Side-Chain Requirements for a Minibinder Against a Bacillus cereus Lysozyme Family Protein

A protein that binds a largely helical surface has to cover exposed hydrocarbon without depriving nearby polar groups of their hydrogen bonds. The site studied here, on a lysozyme family protein from Bacillus cereus, posed this problem by mixing leucine, isoleucine and proline with glutamine and charged residues. All structures and binding effects were computed rather than measured, and may be mistaken.

Target sequence: MWGGGEKPQTPMGVGSATVSPEVMKWEPLVRKHAQTFGMEAYIPLALALIQQESNGTLRDVMQAAEGAFNTKYPKVQNGIPDPDYSIWCGIQELKHSLELAGVTGPTDIERIKLSLQSYNCATRS

Starting minibinder: VARSAAGYAAEFAPEIRNILREYGRRDPEIARRLEEVGDDPEALLFLYIAVAVDLIREARRRRRRQ

In silico complex, binder last:
Amino acid sequence: MWGGGEKPQTPMGVGSATVSPEVMKWEPLVRKHAQTFGMEAYIPLALALIQQESNGTLRDVMQAAEGAFNTKYPKVQNGIPDPDYSIWCGIQELKHSLELAGVTGPTDIERIKLSLQSYNCATRS
Amino acid sequence: VARSAAGYAAEFAPEIRNILREYGRRDPEIARRLEEVGDDPEALLFLYIAVAVDLIREARRRRRRQ
């Protein structure tokens, strides 16, 4: 039995994330590597990862040093000193996570959620 | 010919809108924010990135429970 108007709407506040200008400056490098790996549809997701992993202000912009694709620098936290290489590694990690979750396109929000869990495990293990 | 975030937004605005519309079918808050954005390509891009940041944050909360 519902008592008319008691259930709150959540019109605001929940999921009020933003993206900073510092992150947006990486878009050209993200686009370059996304084009290389067929990931153009996921450029916004990659930029969101940069926002969350480094705020766009660290050289290891995607925090990809500890992942499997980094074969050039020590596998230590924040260990990639080259933003271009960090993004090259990070785009491949994202692609791999999407494939593992079975994502077939950018509209599949539920499988994308699963891929984001996998991405974090790959960079932390 | 796109060489910047503004160029990407202009080129891919229809795809971004379609993606966000599909997300909005499952999440009324996303649908509401999409309506507020209108037709501005950069606003569409920023909305998509913001939604993606929220998805990452939720994924991190779920991972903590293993």

The 66-residue binder met the target mainly through its first and third helices. Each round introduced binder substitutions into the running best, initially the starting design.

1. D54G and R62K altered helix 3, where D54 lay against target G15 and R62 grazed target Q117. The pair was computed to be unfavorable. G54 only brushed target V14 and A17, and K62 found no stable partner. Glycine's poor helix propensity may have contributed.

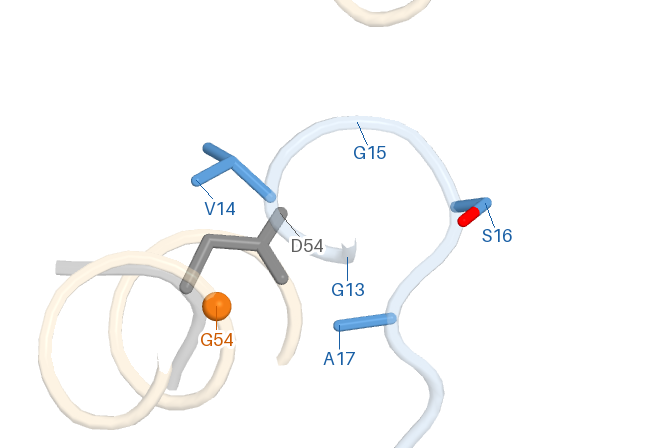
D54G beside target G13 to A17, with the old side chain gray, the new one orange and target residues blue. Dashes in these pictures mark polar contacts in a single prediction; the text goes by what most predictions agree on, which may be fewer bonds.

2. V53Q replaced a valine set against target A17, A48 and Q51, while R63W replaced an arginine contacting target N120 and C121 near the like-charged R124. This combination was computed to be unfavorable. The binder shifted, with W63 retaining N120 and C121, and Q53 only Q51. Lost nonpolar packing may have outweighed any relief of repulsion.

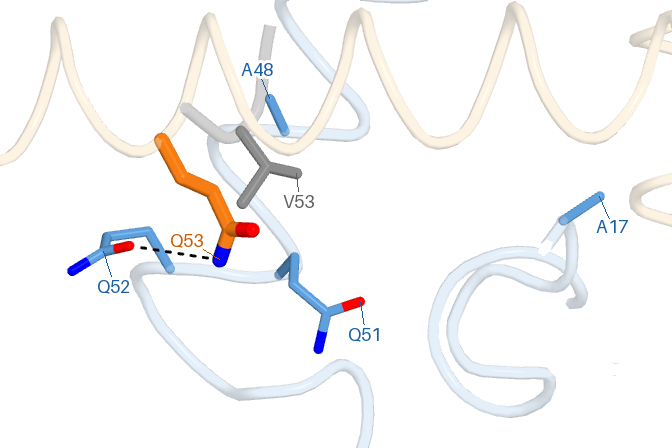
V53Q with target A17, A48, Q51 and Q52.

3. I49K and D54I changed an isoleucine nestled among target V19, M24, P44, L47 and A48, and the aspartate beside target G15. The predicted effect was severely damaging, and no reliable binding arrangement emerged. Burying a charge in that hydrophobic patch was a plausible cause, although I54 could have contributed.

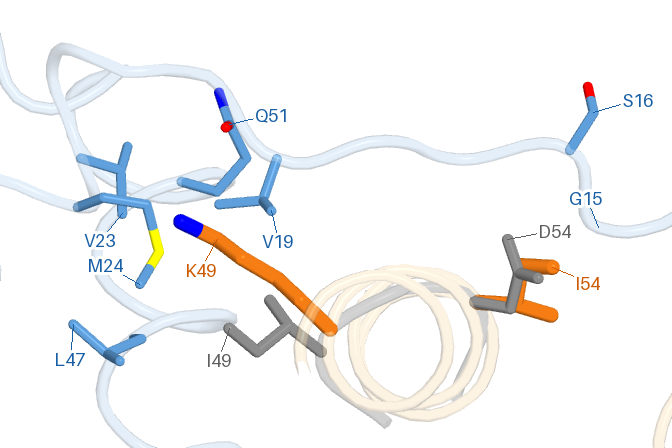
I49K and D54I superimposed on the earlier pose, with target G15, V19, M24 and L47.

4. R33N removed an arginine hydrogen-bonded to the backbone of target G15, and F46M an aromatic ring resting on target V19 and M24. Both together were predicted to be tolerated, leaving the running best in place. N33 met target V14, while M46 covered the same residues as phenylalanine, suggesting that a flexible hydrophobic chain could serve there.

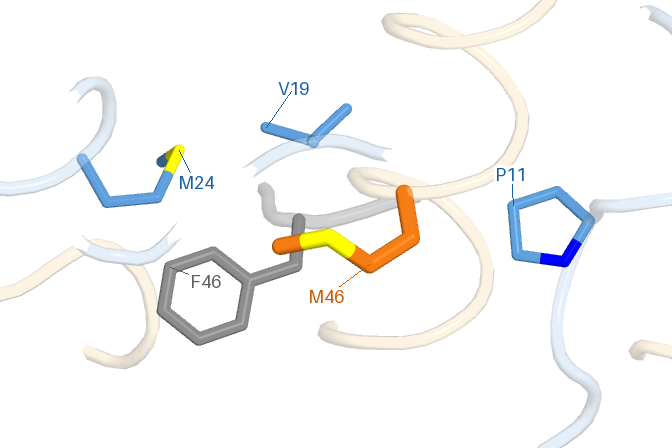
F46M with target P11, V19 and M24.

5. E15K reversed a charge at the fringe of target A41 and P106, and R57Q replaced a hydrogen-bond partner of target Q52. The computed effect was neutral. K15 had no lasting contact, but Q57 preserved the bond, which apparently needed no positive charge.

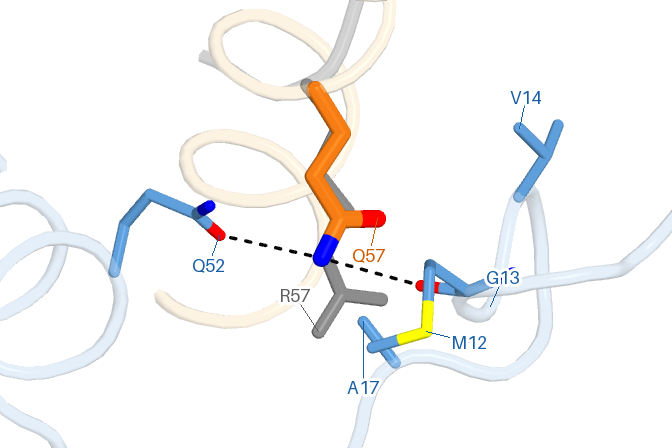
R57Q with target V14, A17 and Q52.

6. E29F changed a helix 2 residue outside the interface, and A50M enlarged one that scarcely reached target A17. The variant was computed to be strongly unfavorable. M50 pressed against A17 and F29 remained uninvolved, so the contacts did not explain the decline.

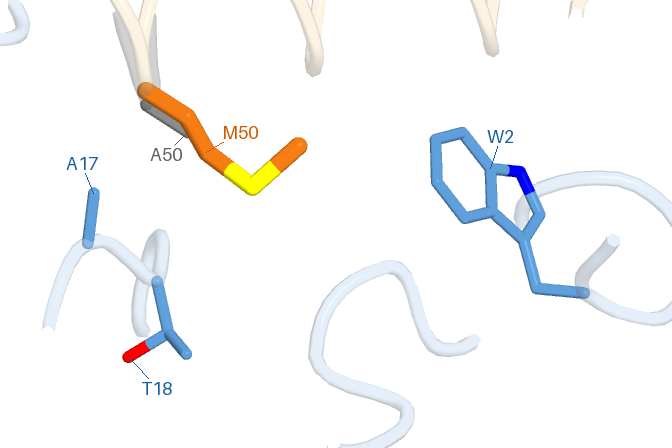
A50M with target W2, A17 and T18.

7. A2I altered a loop residue with no regular partner. Y23H replaced a tyrosine that lay on target T107 and I109 and hydrogen-bonded to the P106 backbone. The pair was predicted to be highly damaging, and the binder could not be placed with confidence. The shorter histidine may have been unable to supply both the bond and the packing.

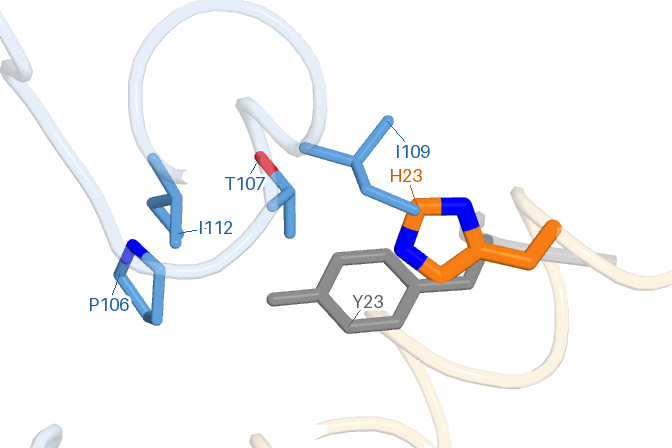
Y23H superimposed on the earlier pose, with target P106, T107, I109 and I112.

8. F46Y added a hydroxyl to the ring on target V19 and M24, and A50D placed a carboxylate at the position bordering target A17. The combination was computed to be favorable and became the running best. Y46 kept its partners, while D50 packed against A17. Polar groups may have suited this margin of the hydrophobic patch, though neither substitution could be credited alone.

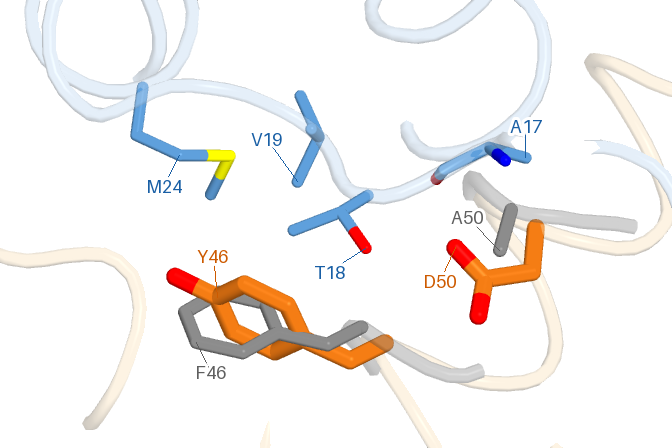
F46Y and A50D with target A17, T18, V19 and M24.

9. V1Q changed the uninvolved first residue, and Y48L replaced a tyrosine that rested on target P44 and hydrogen-bonded to the A41 backbone. The variant was predicted to be advantageous, and both substitutions were carried forward. Q1 stayed free, and L48 kept only P44. Binder R3 gained a backbone hydrogen bond to target R31, which lost its contacts with binder Y8 and E11, including a salt bridge. Leucine apparently covered the proline adequately, but these exchanges left the gain unexplained.

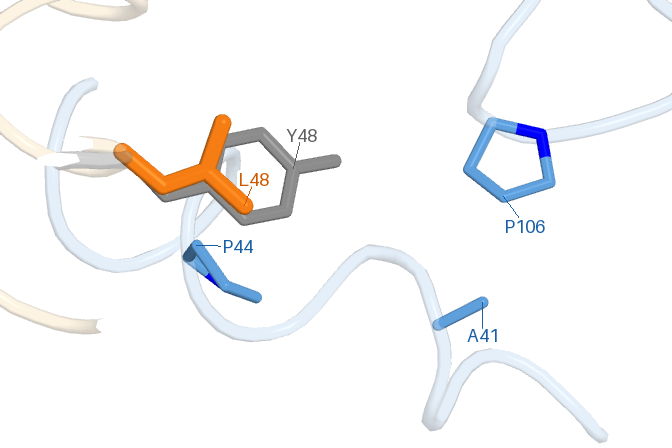
Y48L with target A41, P44 and P106.

10. E36Y changed a helix 2 residue lacking stable contacts, and A52R lengthened a small side chain facing target L45. Their computed effect was strongly unfavorable. Y36 nevertheless reached target P11 and V14, while R52 added target A48 and a hydrogen bond to the P106 backbone. Fitting a bulky cation into nonpolar surroundings may have cost more than these contacts returned.

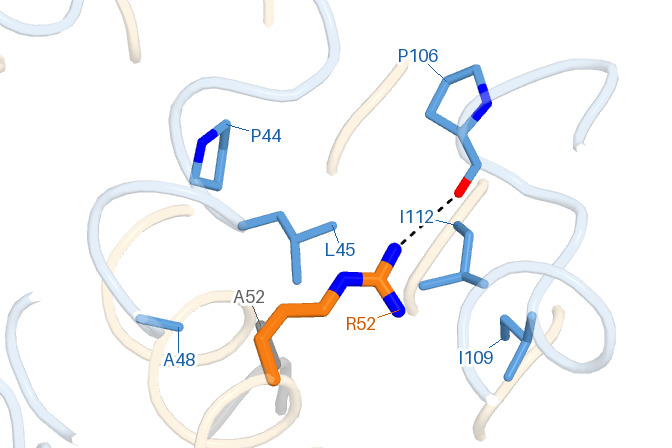
A52R with target L45, A48, P106 and I109.

11. A5M enlarged the residue held against target E27 by a backbone hydrogen bond, and I49A trimmed the isoleucine in the hydrophobic patch. The pair was predicted to be tolerated, without displacing the running best. The binder docked differently, with M5 on target I43 and P44, and A49 on P44 and L45. Repositioning may have compensated for the missing bulk.

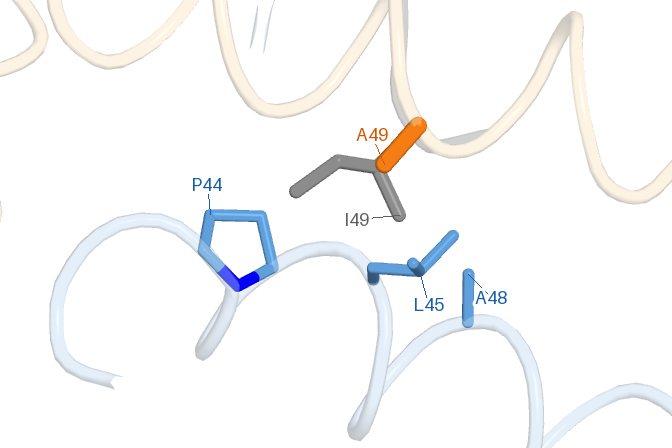
I49A with target P44, L45 and A48, the old binder superimposed on the new pose.

12. L55K replaced a leucine against target I109 and K113, and I56M an isoleucine among target A48, L49, Q52 and L116. The prediction was of severe damage, with no dependable pose. Lysine would have brought like charge toward K113, and methionine may have fitted less snugly than branched isoleucine.

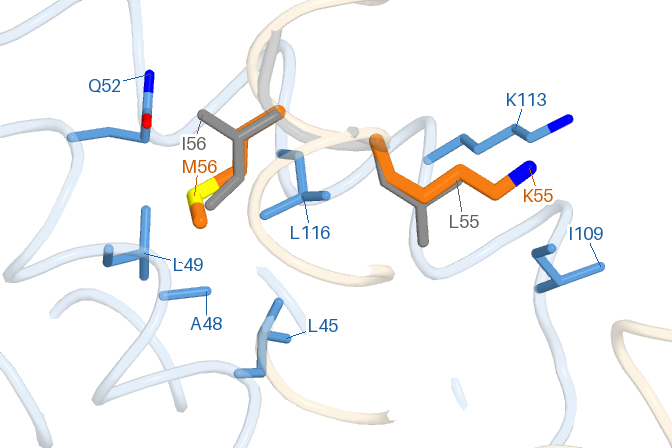
L55K and I56M superimposed on the earlier pose, with target L49, I109, K113 and L116.

13. I49A again shortened the isoleucine in the patch, now with D54A at a position that no longer had a steady partner. The computed outcome was essentially unchanged. The pose again differed, placing A49 on target P44 and L45, and A54 on target M12. Isoleucine thus seemed necessary for the original arrangement rather than for predicted binding itself.

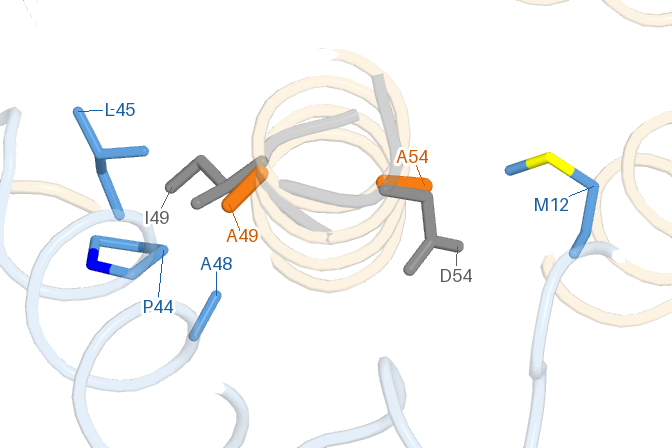
I49A and D54A with target M12, P44, L45 and A48, the old binder superimposed on the new pose.

14. A2F and A5M enlarged alanines that skimmed target R31 and bonded to target E27, respectively. These were predicted to be tolerated but were not retained. F2 reached target K32 and M5 stayed on E27, while binder Y8 lost target P44, so gains and losses may have cancelled.

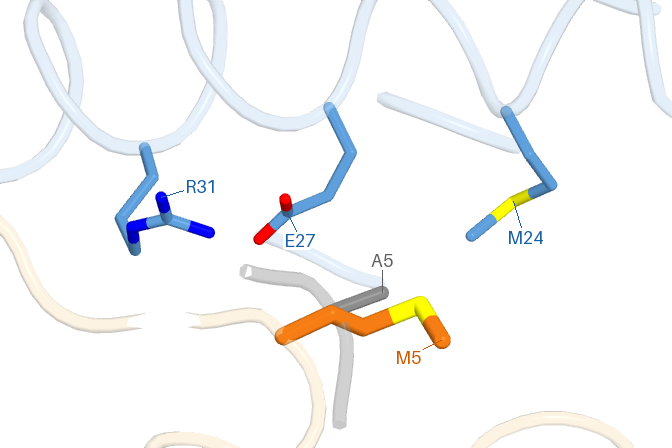
A5M with target M24, E27 and R31.

15. E36V altered the noncontacting helix 2 glutamate, and Y46F removed the hydroxyl from the ring on target V19 and M24. The result was computed to be markedly unfavorable. V36 made no stable contact, F46 moved to target P44, and the shifted binder lost contacts with target E27 and R31. Since phenylalanine had occupied the original patch in the starting design, valine's weak helix propensity was also a possible cause.

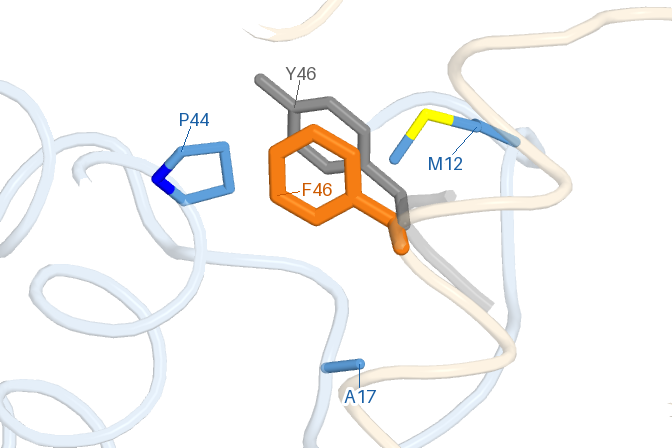
Y46F with target M12, A17 and P44, the old binder superimposed on the new pose.

16. R63G and R64Q removed two arginines near the binder's end, of which only R63 touched the target, at C121. The predicted effect was negligible, and the running best stood. Neither replacement engaged the target, suggesting that this end contributed little, although a new hydrogen bond from binder D50 to the target V19 backbone may have offset losses.

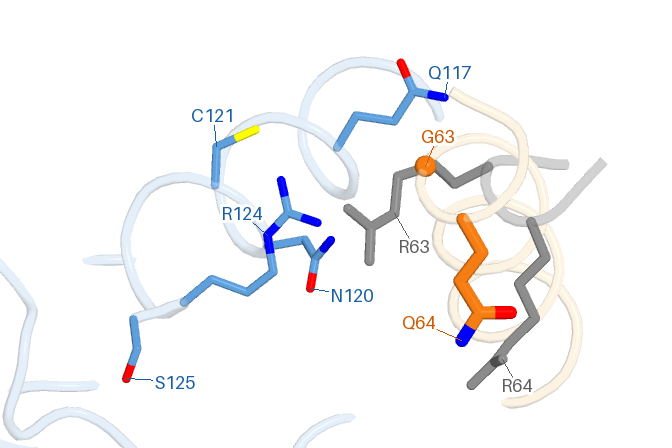
R63G and R64Q with target N120, C121 and R124.

17. A5K introduced a charge beside target E27. Y8F removed the hydroxyl from a tyrosine that packed on target I43 and P44 and hydrogen-bonded to the E40 backbone. The pair was predicted to be very damaging, yielding no credible pose. Since position 5 had accepted methionine, loss of the tyrosine's bond was a reasonable suspect, though lysine was not excluded.

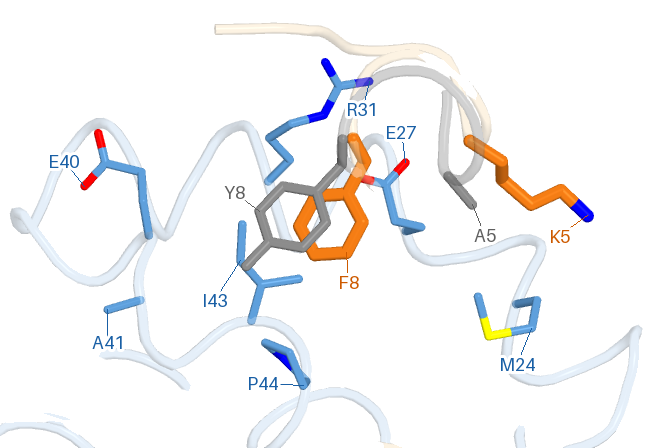
A5K and Y8F superimposed on the earlier pose, with target E27, E40, I43 and P44.

The overall best came from round 9 and carried V1Q, F46Y, Y48L and A50D. It was predicted to improve on the starting design, with a confidently modelled interface in which binder D50 hydrogen-bonded to target T18.

Final sequence: QARSAAGYAAEFAPEIRNILREYGRRDPEIARRLEEVGDDPEALLYLLIDVAVDLIREARRRRRRQ

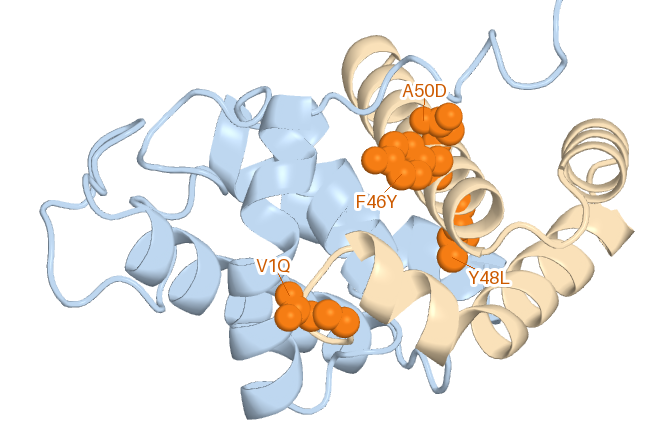
The final complex, with the target pale blue, the binder pale orange and the substituted side chains as orange spheres.

With substitutions always paired, individual preferences remained inferences. The predictions favored a largely nonpolar face on binder helix 3: tyrosine at 46 over target V19 and M24, leucine at 48 on target P44, small residues at 52 and 53, and branched hydrophobic chains at 55 and 56 against target I109, L49 and L116. Binder position 49 suited isoleucine, or alanine in another pose. Around this core they favored binder tyrosines at 8 and 23, which both packed and bonded to the target backbone, aspartate at 50, and a hydrogen-bonding side chain at 57 for target Q52. They argued against positive charge at binder positions 49, 52 and 55, glutamine at 53, and replacing either helix 1 tyrosine, and they gave reason for caution in placing hydrophobic residues at 29 or 36 on helix 2.